The target is DNA methylase N-4/N-6 domain-containing protein, and the binder is an antibody Fv with one heavy-chain and one light-chain variable domain.

Target sequence: MNKAFEIEVIGMGNNITGYPGAFTPVVNKIILSVLNYESKVLHLFSGVSYIGDERVDIERPEATKREDIIKFIENDKRKWDFVILDPPYEIKQKSKLEEYGRASSVAADVILRRKLVDYFNKYTENILWLDMCAPMPKNFKRVKLWFLFPGGYHTIRVLSWLKRTSQEVFEFN

Starting design: VH: QVQLVQSGAEVKKPGSSVKVSCKASGGTSSSSSRSWVRQAPGQGLEWMGGIFPRNGTINYAQKFQGRVTITADESTSTAYMELSSLRSEDTAVYYCARLAASGYALDFWGQGTLVTVSS VL: DIQMTQSPSSLSASVGDRVTITCRASQSIDLWLNWYQQKPGKAPKLLIYAAFLLASGVPSRFSGSGSGTDFTLTISSLQPEDFATYYCQQLWNYTATFGQGTKVEIK

Predicted complex (target, then binder):
């Protein structure tokens, strides 16, 4: 198949950290299998995770940078092999329940999403994006999707491996 | 290829201090992230402490807290470990090792520095 | 500090044997466990990181498994160059500790 991507369905396992939404051992194993220790890795919304050379989270001491994601990406010009994100999924205003969505805050926030996708387009070759949907940012293609089942009545999660598509470079003489 | 080159062997008297250097060469190490591990004769590996990349976070093993000081000079890609109040039990080979770029393994090791503490 | 306990402390084996070494952490360390090989007079060499991933240049006869507190290093068919001391090591939350080591000797 000319553009086939792989799909895997797998049980998510238990969160052993006590921090809500933290990566399970199953998710950590998947991510580490895609990375290698030579990769330059940025982890956005890193929470309690230790995966990543740079880990950005607004509050957690486990992060290497404790700051707002928008401020970070406005100032960071480094190139990355992988960017990992597991954005929080919270409804910002409970009084607007009719606007209640099942996507993460990044997927539902058009402004934040556009800023992040613009950043990805400039500075990373690969994205590992854990969400309740399978996002498809422009200029990336799906390499693999994992459908992660937490069990019971809990919402499934989707881990997307996205890789930059090639773009022609015009050279002027 | 990254290489870690440590300072030479030292003989010290009890009560003195030793400072071992560890320089990265032959590569593009952008950090002075190093862990320090010692090995007494016939014994296992013992982690002493390390400098983690990015913000220079330094952590020490509880056993060495208060006696060990770990520093780095990023302009020369060199890390230092200083152990004070030396005792005969501190006779060991002292290794430095690089923390991998993602911070989850000691992927390159120095040649080791023998420190002998004798009266 | 997190305590790491290896078993056995030593073992004797022949070339071609399957060798299994275990490591237990005093608390959960997820997948943040590494395995090192050390030969006499030499610095340790990374074999396995993140419990199951082979370091560059490590032969496929080495494998690692486990998560949480219990971990295993397996050598599927022991070779003459594999007689060495093996250490597990946790690297959880900016701390590290090593197990006491397992010496693999020729029978």

Every structure and every binding effect described here was calculated; none was measured in the laboratory. Residues are numbered sequentially along each chain.

The first mutant carried four substitutions: heavy-chain Ala101Pro and light-chain Tyr49Leu, Leu53Ala and Tyr94Ile. Predicted affinity decreased. In the starting design, light-chain Tyr49 hydrogen-bonded to the backbone of target Tyr37 and stacked against its side chain, Leu53 covered target Leu32 and Ser33, and Tyr94 contacted target Tyr50 and hydrogen-bonded to Arg55. The mutant's pose was too uncertain to show what replaced these contacts. A likely factor is that two tyrosines lost both their aromatic and polar character, but the four changes cannot be separated. The starting design was retained.

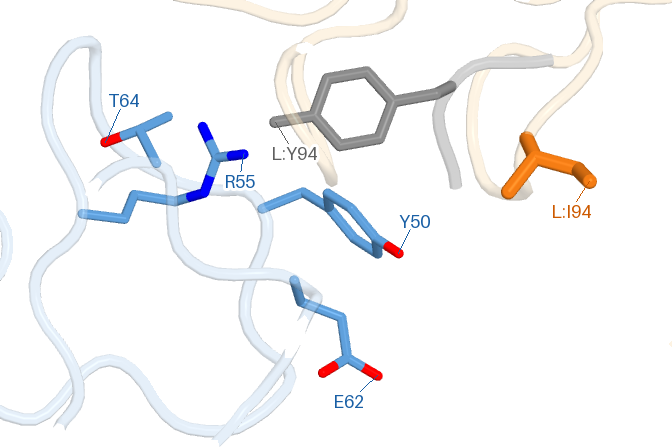
Light-chain Tyr94Ile near target Tyr50 and Arg55, with the old side chain gray, the new one orange and the target's residues blue. Each close-up shows one of several predicted models, with close polar atoms joined by dashes; a bond that most other predictions lack is treated as absent in the text.

The next mutant combined heavy-chain Arg54Lys with light-chain Tyr49Glu and Phe52Asn. It was predicted to be strongly destabilized. Heavy-chain Arg54 had rested on target Thr64, light-chain Tyr49 on Tyr37, and Phe52 on the target's Lys29. No reliable contacts could be read for the replacements. Both light-chain substitutions exchanged an aromatic ring for a smaller polar or charged group, which probably weakened the packing. The starting design still stood.

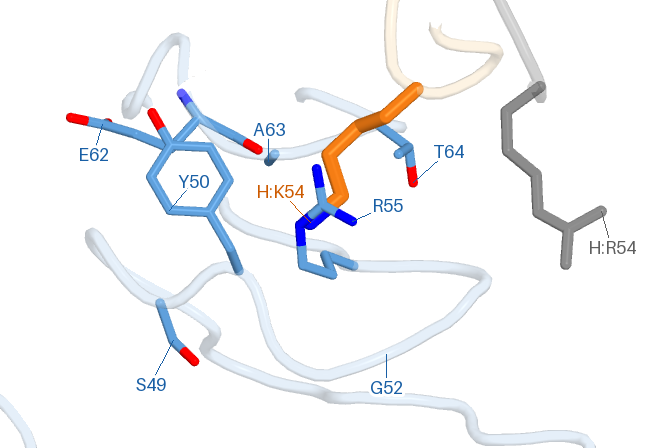
Heavy-chain Arg54Lys, shown with target Thr64, Arg55 and Glu62.

Heavy-chain Arg54Gln, light-chain Ser28Glu and light-chain Leu31Phe were then introduced together, and predicted binding was weaker. Arg54 had again been the residue against target Thr64, while light-chain Leu31 had packed on Asn28 and Lys29 and Ser28 had only grazed Ile16. Glutamine removed the positive charge at heavy-chain 54, one possible cause, though the model gave no trustworthy pose and the blame cannot be divided. Nothing was carried forward.

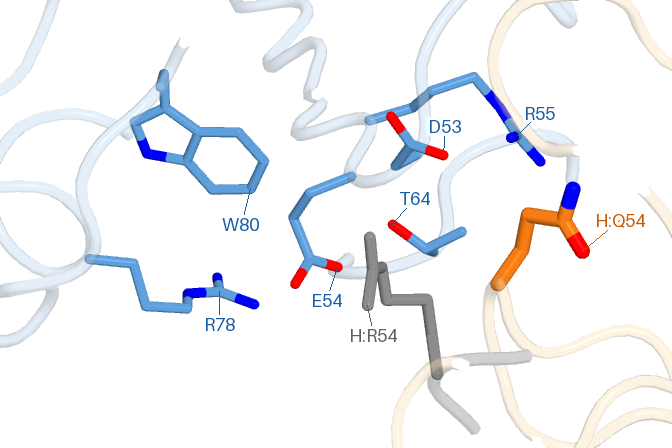
Heavy-chain Arg54Gln, shown with target Thr64, Asp53 and Trp80.

Another mutant joined heavy-chain Ser31Asp to light-chain Asp30Glu and Asn93Pro. Its predicted affinity increased. Heavy-chain residue 31 made no steady contact before or after. Light-chain Asp30 had touched target Ile16 and Pro25 and hydrogen-bonded to Asn28; Glu30 kept only the Ile16 contact. At position 93, asparagine's hydrogen bond to target Tyr50 gave way to proline packing on the same residue. The contacts, fewer overall, do not explain the gain. All three substitutions were carried forward as the best design so far.

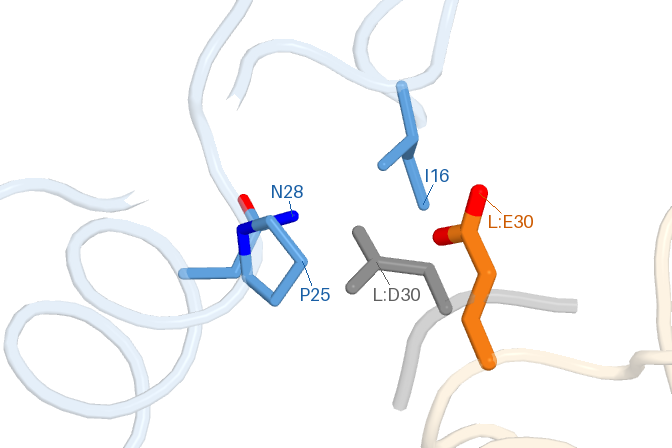
Light-chain Asp30Glu beside target Ile16, Pro25 and Asn28.

Heavy-chain Ser102Asn was next combined with light-chain Glu30Leu and Ala50Val, a set predicted to be severely damaging. Heavy-chain Ser102 had hydrogen-bonded to the backbone of target Tyr37, light-chain Glu30 had lain against Ile16, and Ala50 had made a marginal contact with Leu32. The new pose could not be trusted. Leucine erased the negative charge at light-chain 30, and asparagine is bulkier than serine; either may have contributed. The best design so far was unchanged.

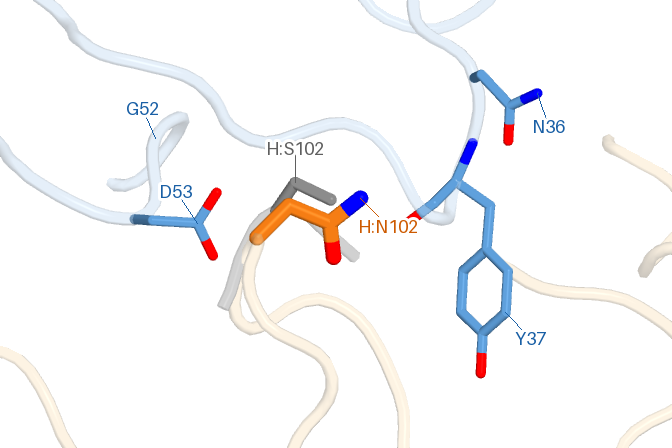
Heavy-chain Ser102Asn near target Tyr37, Asn36 and Asp53.

A mutant with heavy-chain Pro53Ser and Asp107Tyr plus light-chain Leu53Tyr was predicted to bind less well. Heavy-chain Pro53 had only brushed target Thr64, whereas Asp107 had packed on Tyr37 and light-chain Leu53 on Leu32 and Ser33. The two incoming tyrosines are much larger than the residues they replaced and may have fitted poorly, but the modelled pose was too unsure to confirm it. These substitutions were dropped.

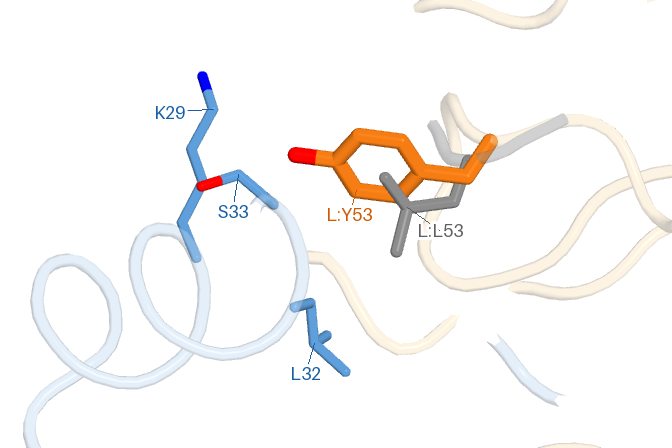
Light-chain Leu53Tyr near target Lys29, Leu32 and Ser33.

Two light-chain substitutions, Leu31Met and Leu53Ile, were tested as a pair, and they were predicted to be very harmful. Leu31 had covered target Lys29 and Leu32, and Leu53 had covered Leu32 and Ser33. Both replacements are hydrophobic and of similar size, so loss of greasy character is not the answer; side-chain shape may matter, but no dependable pose was available to show it. Both leucines stayed.

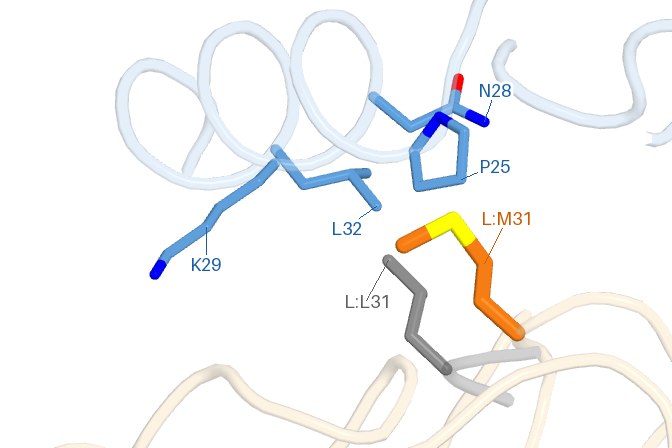
Light-chain Leu31Met near target Lys29, Leu32 and Asn28.

The following mutant changed four light-chain residues: Leu31Asn, Leu53His, Pro93Gly and Tyr94Lys. Predicted binding was far weaker. The leucines had made the contacts just described, Pro93 had packed on target Tyr50, and Tyr94 had hydrogen-bonded to that same tyrosine. With no confident placement for the new side chains, only a general inference is possible: much of the hydrophobic and aromatic surface facing the target had been removed at once. None of the four was kept.

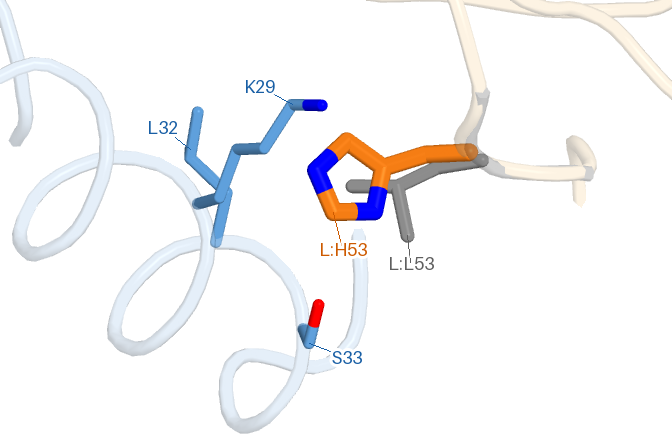
Light-chain Leu53His near target Lys29, Leu32 and Ser33.

Heavy-chain Ser29Phe, Ser102Ala, Tyr104Gly and Asp107Ala were combined next, and predicted affinity was about the same. Phe29 gained contacts with target Lys40, Arg78 and Trp80, and Ala102 packed on Leu35 in place of serine's hydrogen bond to the Tyr37 backbone. Gly104, lacking a side chain, lost tyrosine's packing on Tyr50 and its hydrogen bond to that residue's backbone. Ala107 still touched Tyr37. Gains and losses may have offset each other. The best design so far was left as it was.

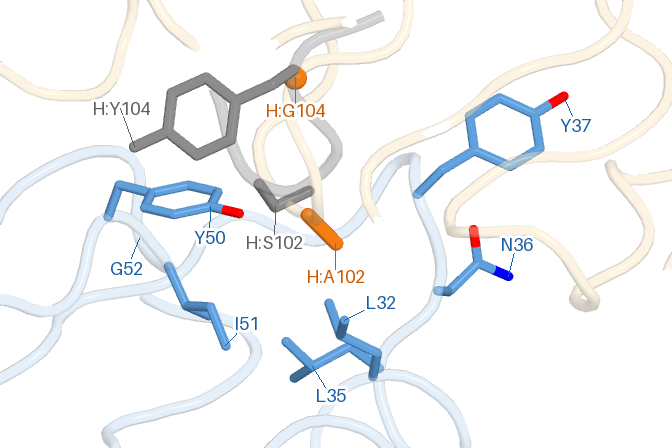
Heavy-chain Ser102Ala and Tyr104Gly, shown with target Leu35, Tyr37 and Tyr50.

Heavy-chain Asp107Ala was then made alone, and it was predicted to be advantageous. Here the effect belongs to a single substitution. Asp107 and Ala107 both packed on target Tyr37, but alanine did so without a charge, which probably suits an aromatic neighbor better. Heavy-chain Phe108 also gained contact with Glu38. Since this change helped by itself, the other three substitutions in the preceding mutant appear, taken together, to have cancelled its benefit. Ala107 was carried forward.

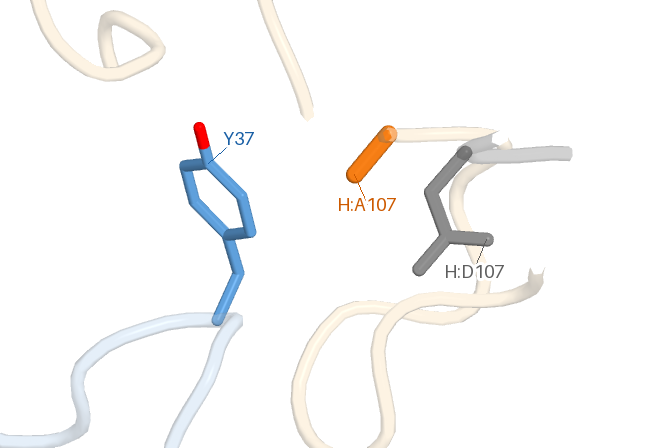
Heavy-chain Asp107Ala beside target Tyr37.

On that background, heavy-chain Tyr104Lys and Ala107Val were predicted to stabilize the complex further. Lys104 kept the hydrogen bond to the backbone of target Tyr50 but lost tyrosine's packing there and its hydrogen bond to Arg55, whose like charge now lay nearby. Val107 stayed on Tyr37 with a larger hydrophobic surface, a plausible source of the gain. Heavy-chain Arg54 also reached Trp80 and Lys40, the latter despite matching charge, while Phe108 left Glu38. The pair was adopted, its individual contributions unresolved.

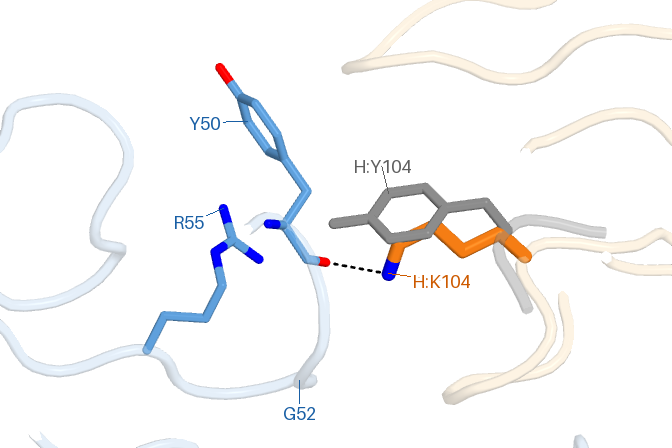
Heavy-chain Tyr104Lys near target Tyr50, Gly52 and Arg55.

Heavy-chain Ser102Tyr was combined with light-chain Tyr49Met, Ala55Phe and Trp92Leu; predicted affinity fell. Ser102 had hydrogen-bonded to target Tyr37 and Ser39, whereas Tyr102 packed on Leu32, Leu35, Val41 and Gly52. Phe55 contacted Tyr37, but Met49 and Leu92 lost the steady contacts that Tyr49 had made with Tyr37 and Trp92 with Tyr50. Losing two aromatic contacts may have outweighed the added bulk. The previous best remained in place.

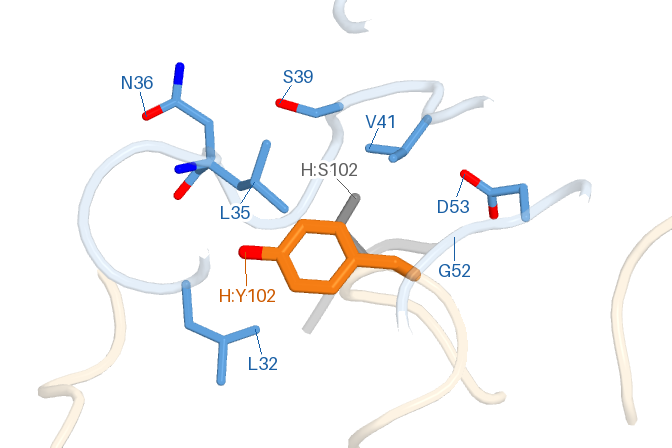
Heavy-chain Ser102Tyr, shown with target Leu32, Leu35 and Val41.

Light-chain Tyr49His and Pro93Trp formed the next mutant, predicted to be highly destabilizing. Tyr49 had packed on target Tyr37, and Pro93 on Tyr50. Tryptophan is far bulkier than proline and may have been hard to accommodate, but the pose was unreliable and the effect of histidine could not be separated. Neither was carried forward.

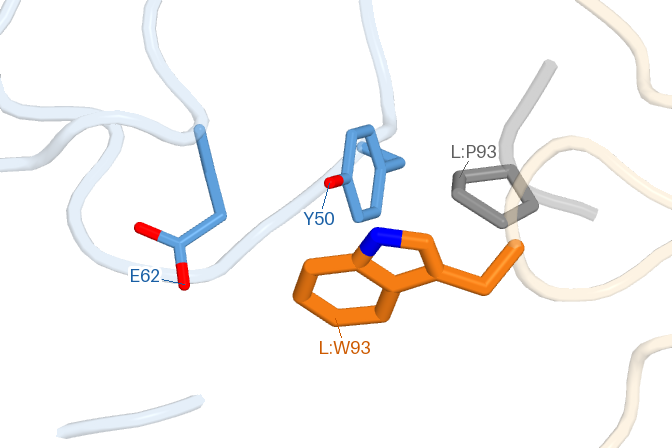
Light-chain Pro93Trp near target Tyr50 and Glu62.

With heavy-chain Val107Thr and light-chain Tyr49Ser together, predicted binding was weaker. Both new residues still packed on target Tyr37, and Ser49 even hydrogen-bonded to it. Yet threonine is more polar than valine, and serine offers far less surface than tyrosine, so the hydrophobic contact was probably poorer. A backbone hydrogen bond between heavy-chain Gly103 and Tyr37 also disappeared. Val107 and Tyr49 were retained.

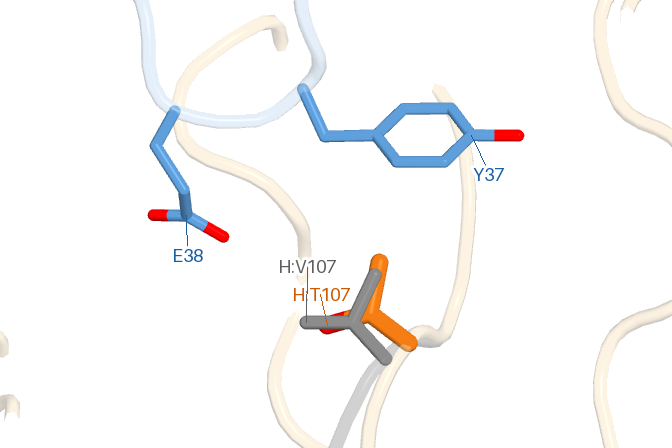
Heavy-chain Val107Thr near target Tyr37 and Glu38.

Four heavy-chain substitutions followed: Ser29Phe, Ala100Tyr, Ala101Pro and Ser102Ala. This mutant was predicted to be more stable in complex. Phe29 packed on target Glu38 and Tyr100 on Tyr37, while Pro101 and Ala102 made only marginal contacts. Ser102's hydrogen bonds were lost, but the pose shifted and heavy-chain Arg54 moved from the positively charged Lys40 and Arg78 to salt bridges with Glu38 and Asp53, plus a hydrogen bond to the Ser39 backbone. That exchange of repulsion for attraction probably helped. All four were carried forward as a group.

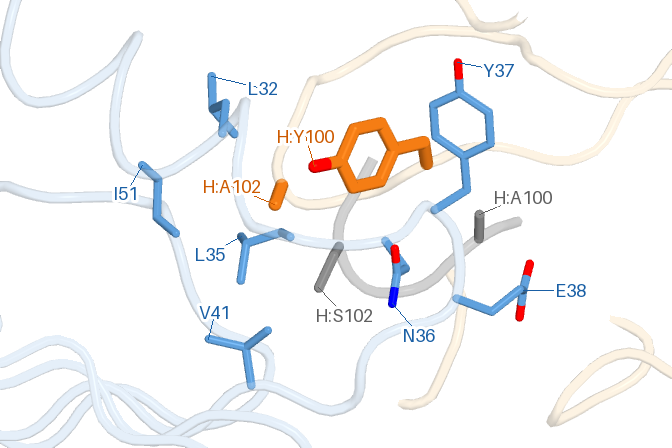
Heavy-chain Ser102Ala and Ala100Tyr, shown with target Leu35, Tyr37 and Glu38.

Heavy-chain Ser32Tyr and Gly103Ala were joined to light-chain Trp92Tyr, and the combination was predicted to be damaging. Tyr32 gained a hydrogen bond to target Asp53, and Tyr92 still packed on Tyr50. However, the pose shifted again, and Arg54 lost its salt bridge with Glu38 and its hydrogen bond to the Ser39 backbone, returning to Thr64. The lost charge pairing likely cost more than the new bond returned. These substitutions were set aside.

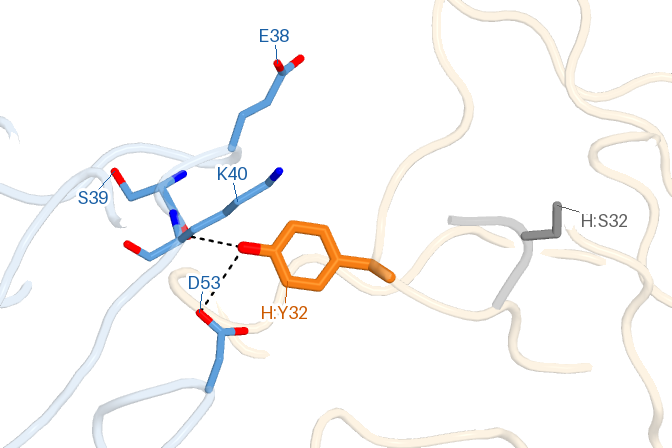
Heavy-chain Ser32Tyr near target Asp53, Glu38 and Ser39.

The overall best was therefore the mutant that brought in heavy-chain Phe29, Tyr100, Pro101 and Ala102, on top of the substitutions kept earlier. Its predicted affinity was far higher than the starting design's.

Final design: VH: QVQLVQSGAEVKKPGSSVKVSCKASGGTFSDSSRSWVRQAPGQGLEWMGGIFPRNGTINYAQKFQGRVTITADESTSTAYMELSSLRSEDTAVYYCARLYPAGKALVFWGQGTLVTVSS VL: DIQMTQSPSSLSASVGDRVTITCRASQSIELWLNWYQQKPGKAPKLLIYAAFLLASGVPSRFSGSGSGTDFTLTISSLQPEDFATYYCQQLWPYTATFGQGTKVEIK

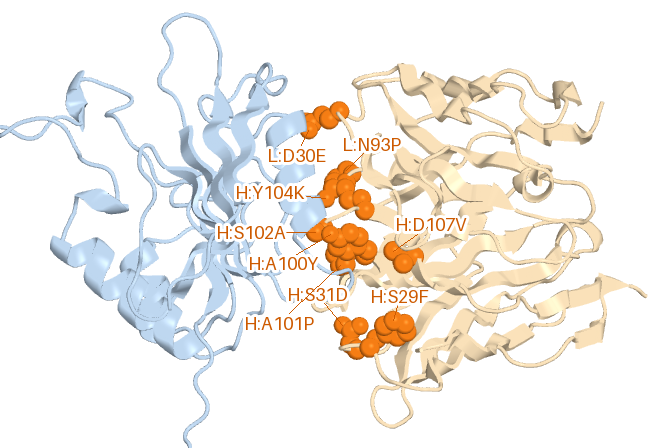
The whole final complex, with the target pale blue, the binder pale orange and the side chains that differ from the start as orange spheres.

The predictions favor a binder that surrounds target Tyr37 with uncharged, largely hydrophobic or aromatic side chains. Heavy-chain 107 gives the clearest lesson: replacing aspartate with alanine helped on its own, and valine came with a further gain, whereas tyrosine and threonine appeared only in weaker combinations. Light-chain Tyr49 is best left alone, since every mutant that replaced it was predicted to be worse, although always alongside other changes.

The same caution applies to light-chain Leu31 and Leu53, which cover the helix around target Lys29 and Leu32; polar, aromatic and even similar-sized hydrophobic replacements all came in losing combinations. Around target Tyr50, the predictions favor proline at light-chain 93 with Trp92 and Tyr94 beside it. Glycine or tryptophan at 93 accompanied large losses.

On the heavy chain, an arginine at 54 is favored, ideally placed to meet target Glu38 and Asp53 rather than Lys40 and Arg78. Arg98 also pairs with Glu38 in the final model. Heavy-chain 102 seems to favor a small residue, with alanine accepted in the best design and asparagine and tyrosine found only in weaker mutants. What to avoid, on this evidence, is a charge against Tyr37, loss of the light-chain aromatic and leucine contacts, and any change that draws Arg54 away from its acidic partners.